# Redesigning a minibinder for an alpha/beta fold hydrolase

The target was an alpha/beta fold hydrolase from Alphaproteobacteria.

Target sequence: MGLTAEGTSKFIQAGKHRLHYHEAGEGPALLMIHGGGPGAGGWSNYRRNIDAFAKHFRVIIPDLPGFSQSDKPVIDGSIYKYYADSMRDLLDVLGVDKAHIIGNSLGGATTLKLALDTPERADRLVLMGPGGGLQIYTPRPS

Starting binder: MVSPDDLRREIRRFHDQPAIVVERNPDDPDALDLYFFDDDRPRFRKRVPAGRMSDRDLLDLLREFF

The predicted pose of the binder on its target:
Amino acid sequence: MGLTAEGTSKFIQAGKHRLHYHEAGEGPALLMIHGGGPGAGGWSNYRRNIDAFAKHFRVIIPDLPGFSQSDKPVIDGSIYKYYADSMRDLLDVLGVDKAHIIGNSLGGATTLKLALDTPERADRLVLMGPGGGLQIYTPRPS
Amino acid sequence: MVSPDDLRREIRRFHDQPAIVVERNPDDPDALDLYFFDDDRPRFRKRVPAGRMSDRDLLDLLREFF
Repeated sequence: MGLTAEGTSKFIQAGKHRLHYHEAGEGPALLMIHGGGPGAGGWSNYRRNIDAFAKHFRVIIPDLPGFSQSDKPVIDGSIYKYYADSMRDLLDVLGVDKAHIIGNSLGGATTLKLALDTPERADRLVLMGPGGGLQIYTPRPS
Repeated sequence: MVSPDDLRREIRRFHDQPAIVVERNPDDPDALDLYFFDDDRPRFRKRVPAGRMSDRDLLDLLREFF
């Protein structure tokens, strides 16, 4: 175990939000977006992955607006547009033109929204956990 | 060069959830190809145009895979 929450923790103003994120490694950018739920945040979702990915990527693990150590705005209107716009603003301020993106559950929907709105900002995308993490939104009657 | 399979393989070491890999369509830069993983193999599942989509339509699209 090498990287720690404290050792990778950073804050930045991204558009209208002060966002918390973890950053480690060098190379192509990899943005990892957490899922929802009580106590949800980037570190709790991806702490077991960061060491391996940081060997090959500039890993960026943000807390979405409303979560963990990021700003807690009142969000009205399209939630996934709000999250995707916030992640685009984060990439902008970090100087990242295009990123690989991994998204879990809520973060998976956010990732897809970002790619649909601004496909030029997304490279390779992996969306995880829709069965377990999207249960309310993905009922499949037999 | 990093492939979707490299990202998926590494993430699965600690996450045992179904996944969708998304790529831009090589013949239409305004379209995305969504591949659902059935076991360890991606399969072409659905092509969607890039562009704005409501939260409801977005979640309905994801629900088709899971």

All structures here were computed rather than measured, and every verdict on binding is a prediction drawn from a modeled interface.

## Round 1

L32Q, L34F and L58R replaced three binder leucines. L32 had rested against target A115 and L116, L34 against L112, and L58 against Y80, A109 and L112. Bearing these replacements, the binder was predicted to bind far less strongly. No reliable complex emerged, perhaps because two polar side chains now faced a largely hydrophobic surface. The starting design remained the incumbent.

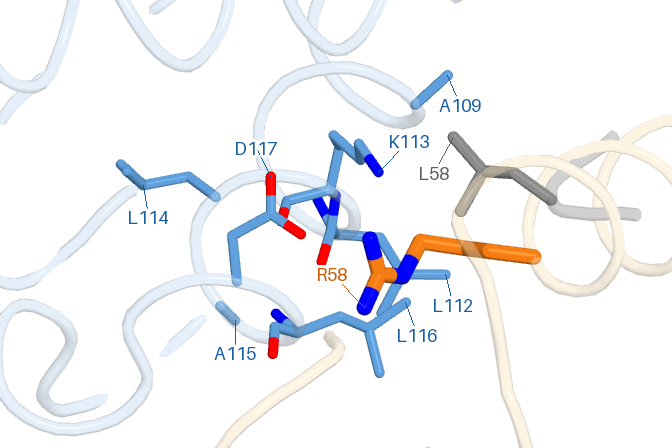
L58R laid onto the earlier pose, with the old side chain gray, the new one orange, and target residues including A109, L112 and L116 blue. Dashes in these pictures mark polar contacts in a single prediction; the discussion ignores those that don't recur across predictions.

## Round 2

Next came G51P, R52I and F66M. G51 had shared a backbone hydrogen bond with target L116, R52 lay near the like-charged target K81, and F66 touched target P130 and G131. Predicted affinity turned out much lower, and the binder could not be placed with confidence. Proline may have distorted its loop, though the other replacements could also be responsible.

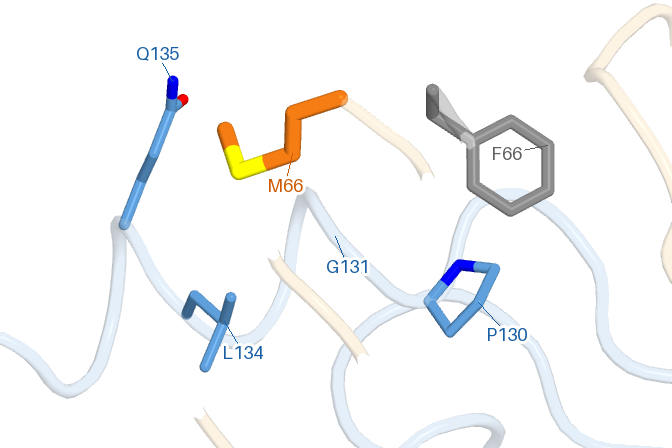
F66M beside target P130, G131, L134 and Q135.

## Round 3

F14Q, A50F and L59W altered residues that met target R48, L116/P119 and Y80/Y137, respectively. This binder was expected to bind far less avidly than the incumbent. Its position was uncertain, but the bulkier phenylalanine and tryptophan may have been hard to accommodate.

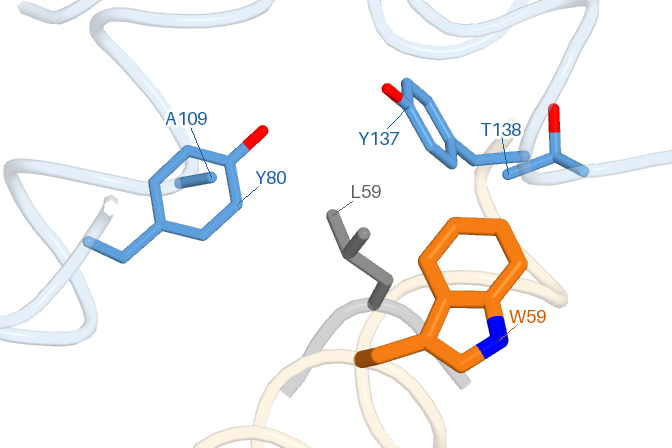
L59W laid onto the earlier pose, near target Y80, A109 and Y137.

## Round 4

This round combined V2A, D55N and R63K. V2 had grazed target H100 and R124, and R63 touched target T138. D55 hydrogen-bonded to target S78 and the backbone of I79 and Y80. With these replacements made, predicted binding went down sharply, leaving no dependable pose. Aspartate suits a cluster of backbone NH groups, and neutral asparagine was plausibly a poorer partner for them.

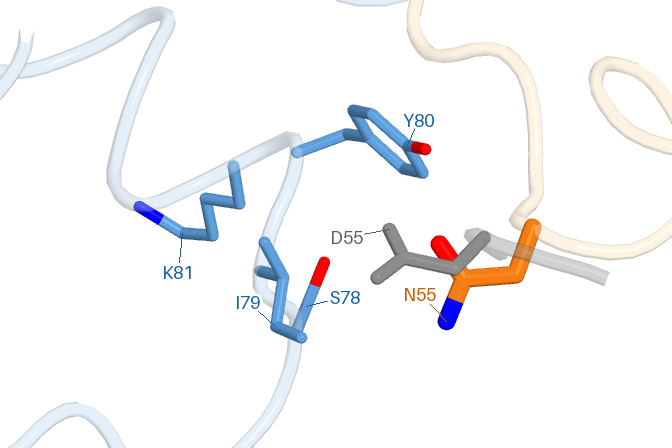
D55N laid onto the earlier pose, beside target S78 through K81.

## Round 5

S3I, P18I and P49E followed. S3 and P49 had only brushed target R124 and L116, respectively, while P18 shared a backbone hydrogen bond with target G129. The trio greatly weakened predicted binding. No convincing arrangement was found, possibly because the rigid P18 had helped align the binder's backbone.

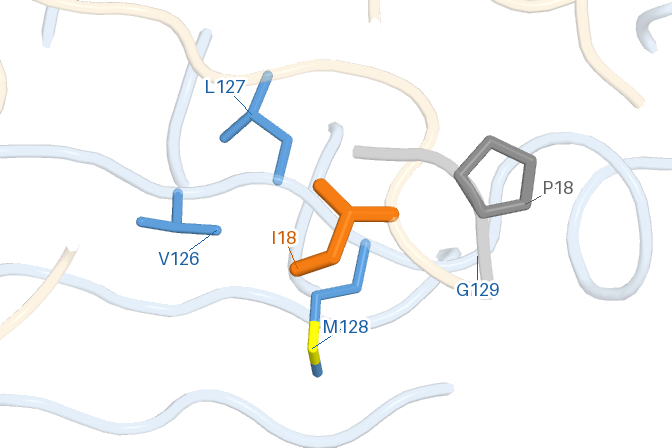
P18I laid onto the earlier pose, alongside target V126 through G129.

## Round 6

V2T, E10D and V48A changed two valines at the fringe of the interface and a glutamate lying against target A52 and F53. Bearing them, the binder was predicted to bind much less strongly. There was no trustworthy pose, and the old contacts did not explain so large a drop.

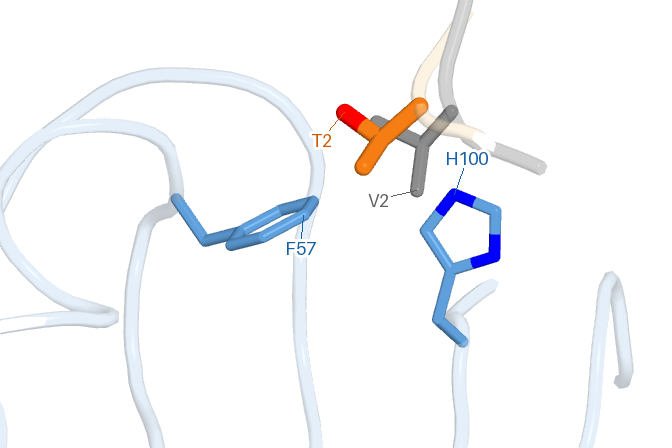
V2T near target F57 and H100.

## Round 7

F14M, V21L and G51Y came together. F14 had leaned on target R48, V21 skimmed target L125, and G51 hydrogen-bonded to the backbone of target L116. Computed affinity came out far lower. Without a credible complex, the loss of the F14 ring could not be separated from the added bulk elsewhere.

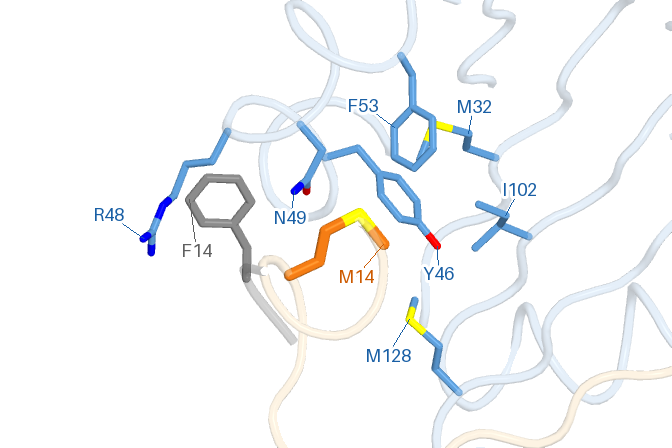
F14M with nearby target residues, including R48, N49 and F53.

## Round 8

L7I, D55S and F66D affected contacts with target F57/H100, S78 through Y80, and P130/G131, respectively. The binder was expected to bind much less avidly than the incumbent, and its placement was unresolved. Serine may have been too short to replace D55's hydrogen bonds, while aspartate offered little of F66's nonpolar surface.

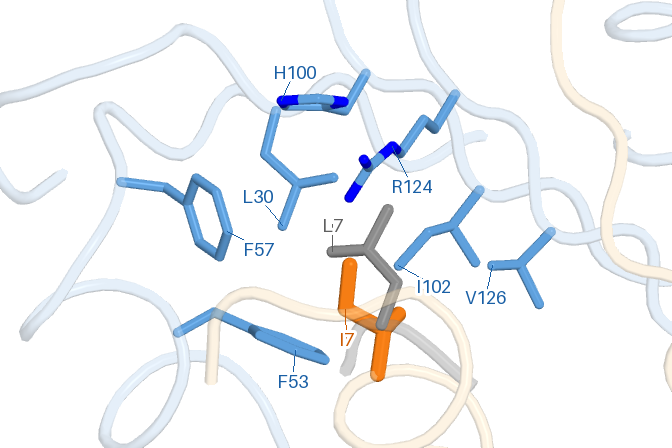
L7I among target F53, F57, H100 and I102.

## Round 9

E10Q, I20L and F66M replaced residues touching target A52/F53, L127 and P130/G131, respectively. With these in place, predicted binding went down.

L20 preserved both the packing and the backbone hydrogen bond with target L127. However, Q10 kept only target F53 and M66 only target G131, while binder I11 and L34 lost contact with target F53 and L112. Thinner packing probably outweighed a new contact between F14 and target N49.

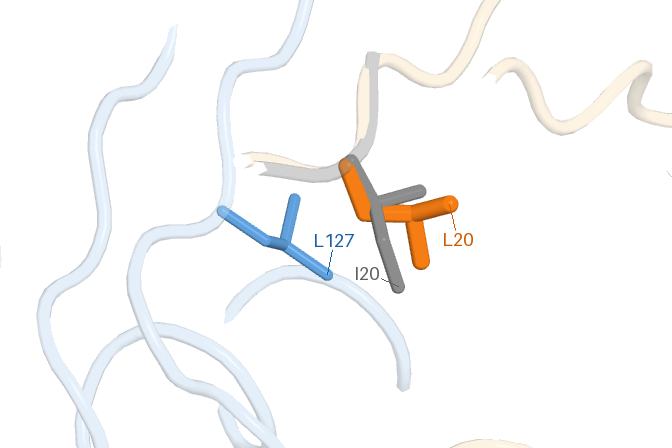
I20L beside target L127.

## Round 10

P4L, L62D and E64D were next. P4 had touched target R124, L62 sat against target A109 and L112, and E64 had no lasting partner. The replacements severely weakened modeled binding and gave no reliable pose. Putting a charge against the nonpolar patch under L62 was a likely cause.

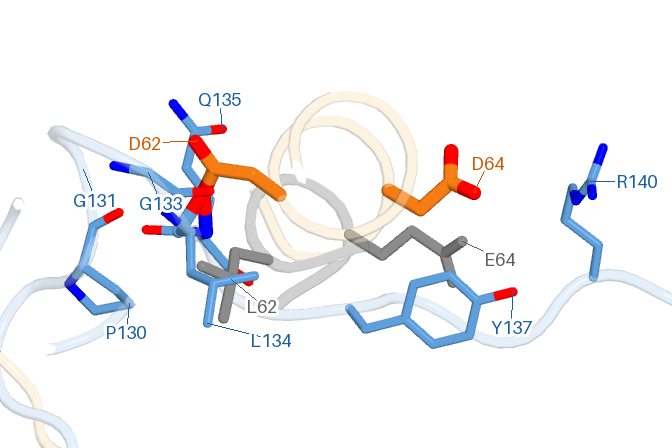
L62D and E64D with target P130, G131, Y137 and R140.

## Round 11

This round tried V2D, P4A and G51R. V2 had grazed target H100 and R124, P4 rested on that same arginine, and G51 shared a backbone hydrogen bond with target L116. Bearing these replacements, the binder was predicted to bind far more strongly, and it became the incumbent.

D2 formed a backbone hydrogen bond to target R124, which A4 still touched. R51 only brushed target L116, but R52 gained a hydrogen bond to the backbone of target D117. D55 traded its bond to target S78 for one to the K81 backbone, and Q17 reached target M128, while binder L32 and L34 lost some packing. An acid near R124 and a rearranged loop may both have helped, though no replacement was tested alone.

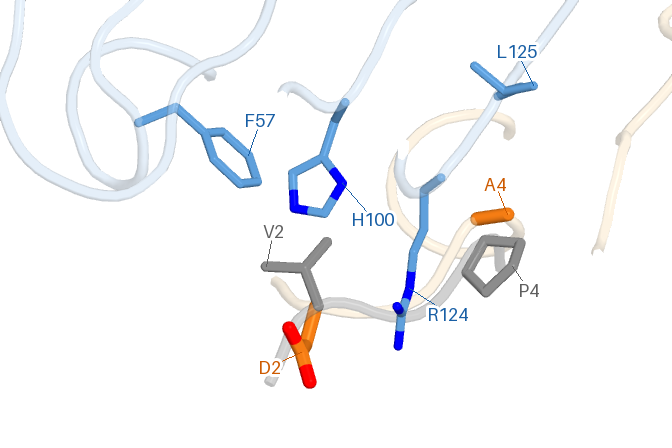
P4A and V2D near target F57, H100, R124 and L125.

## Round 12

E10Q, F36Q and F66V were made in the new incumbent. E10 had lain against target A52 and F53, F36 had no consistent target contact, and F66 now only skimmed target Y137 and P139. Predicted affinity turned out far lower.

Q10 again kept only target F53, V66 met target G131 and G132, and Q17 lost target M128. These shifts hardly explained the size of the drop, so F36 may have been supporting the binder's own fold.

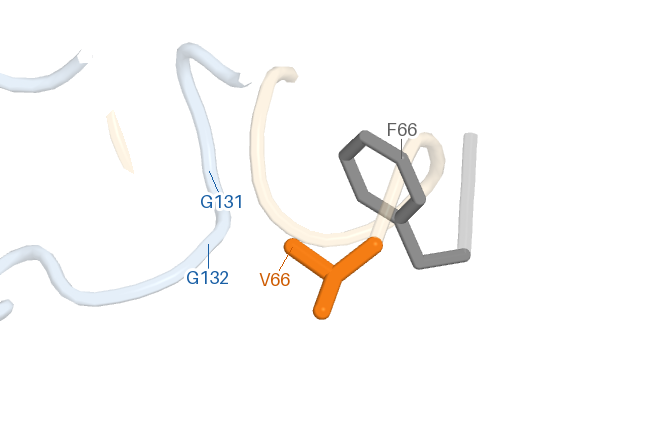
F66V beside target G131 and G132, with the old binder laid onto the new pose.

## Round 13

R13K and R43V changed residues that lightly touched target A52 and P141, while L62E replaced a leucine nestled against target A109, L112 and P130. The binder was expected to bind far less avidly than the incumbent.

E62 hydrogen-bonded to target Y80 and the L106 backbone but gave up L112 and P130, and binder R52 lost its hold on target D117. The new bonds probably could not repay the cost of moving a carboxylate out of water.

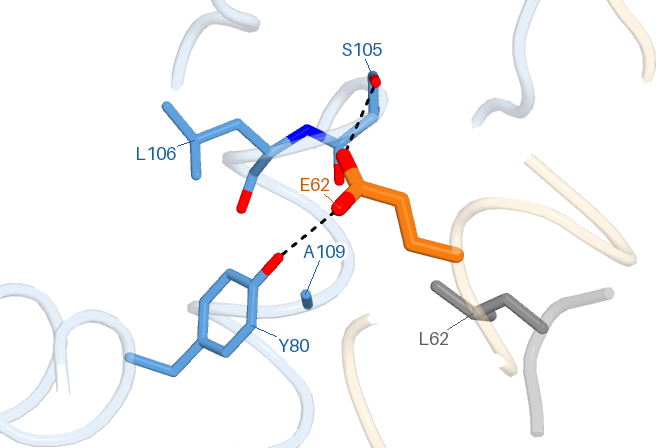
L62E among target Y80, S105, L106 and A109, with the old binder laid onto the new pose.

## Round 14

R51F, L58Q and L62I followed. R51 had brushed target L116, and both leucines covered target A109 and L112. With these replacements made, predicted binding went down.

F51 stayed peripheral. Q58 hydrogen-bonded to the backbone of target A109 and touched L112, K113 and L116, while I62 kept target L112 and P130. Neither packed against A109 any longer, suggesting that this helix preferred leucine's shape and nonpolar character.

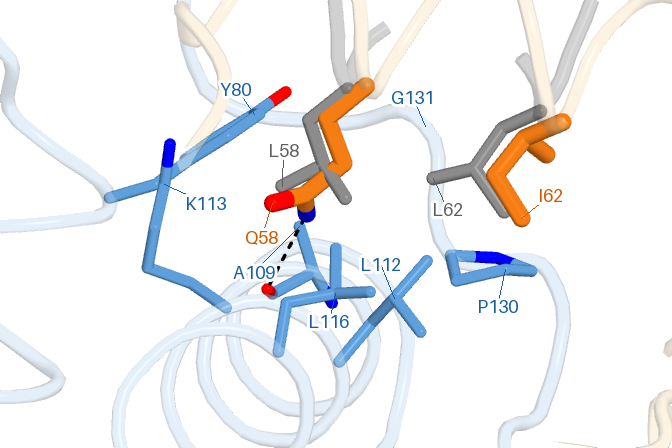
L58Q and L62I with target A109, L112, K113, L116 and P130.

## Round 15

L7E, R24L and M53Y were combined. L7 had sat among target F53, F57 and H100, and R24 grazed target P119 and E120. M53 touched target L116 and made a backbone hydrogen bond to K113. The set greatly weakened predicted binding and yielded no convincing complex. Glutamate was probably a poor match for the aromatic surroundings of position 7.

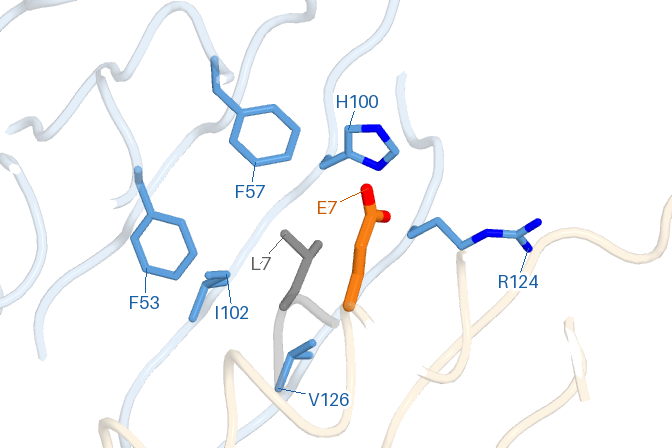
L7E among target F53, F57, H100 and I102.

## Round 16

A19V and R24M altered light contacts with target V126 through M128 and P119/E120, while L62A shortened the side chain covering target A109, L112 and P130. Bearing these replacements, the binder was predicted to bind far less strongly. Its pose was uncertain, but alanine may have left the hydrophobic patch underfilled.

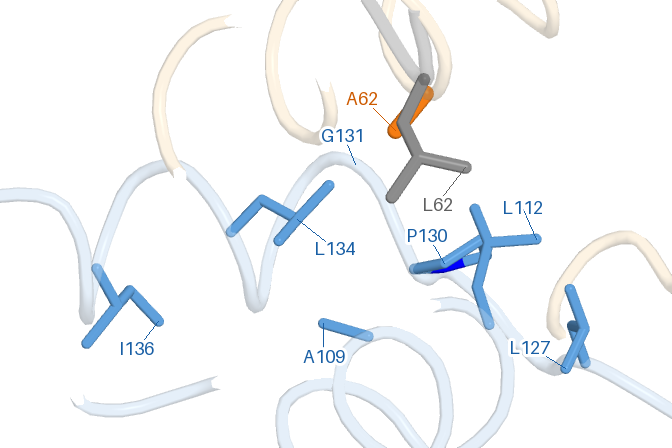
L62A near target A109, L112, L127 and P130.

## Round 17

This round brought I11V, M53R and R63D. I11 had contacted target Y46, N49, F53, I102 and M128, M53 engaged target K113 and L116, and R63 no longer had a steady partner. Predicted affinity turned out higher, making this the incumbent.

D63 formed a salt bridge with target R140, and R53 preserved the methionine's contacts. V11 lost target Y46 but stayed against F53, I102 and M128 and made a backbone hydrogen bond to N49. Binder A19 gained packing against target M128, while I20 and L62 lost target P130. The new charge pair plausibly contributed, although its effect was not isolated.

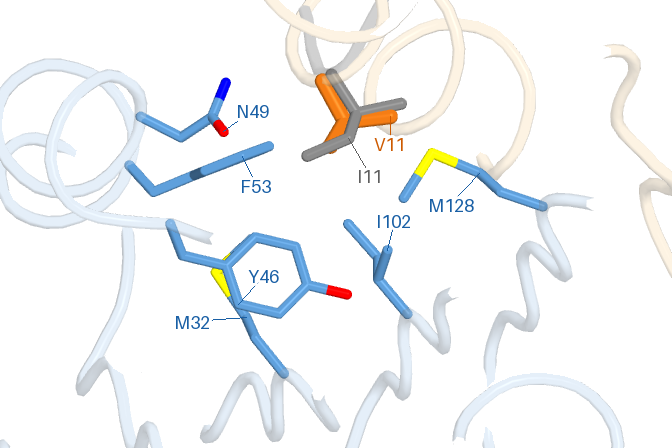
I11V among target Y46, N49, F53, I102 and M128.

## What this target wants

The best design carried V2D, P4A, I11V, G51R, M53R and R63D, and was predicted to bind far more strongly than the starting binder.

Final sequence: MDSADDLRREVRRFHDQPAIVVERNPDDPDALDLYFFDDDRPRFRKRVPARRRSDRDLLDLLDEFF

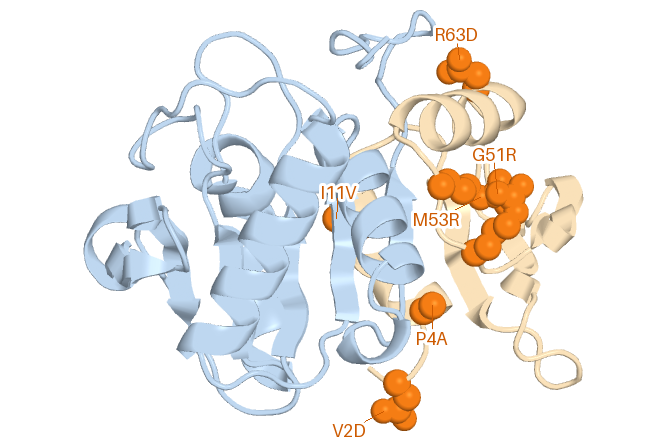
The final complex, with the target pale blue, the binder pale orange, and side chains that differ from the start as orange spheres.

The predictions favored a binder strand paired with the target's backbone and flanked by hydrophobic contacts. Binder P18, I20 and V22 hydrogen-bonded to target G129, L127 and L125. On one side, aliphatic L7 and V11 covered target F53, F57, H100, I102 and M128. On the other, leucines at 58 and 62 covered target A109 and L112.

Around that core, the models favored polar residues with specific partners: D55 at the backbone of target I79 through K81, D63 opposite target R140, and D2 near target R124. Binder H15 and Q17 hydrogen-bonded to target N49 and N104, while R52 and R53 held target D117 and K113.

The predictions argued against acids at binder positions 7 and 62, polar residues at 58, and shrinking L62, even where a new hydrogen bond formed. Every variant that replaced E10, F14, D55 or F66 also fared worse. Because replacements always came in groups, these are patterns across designs rather than verdicts on single residues.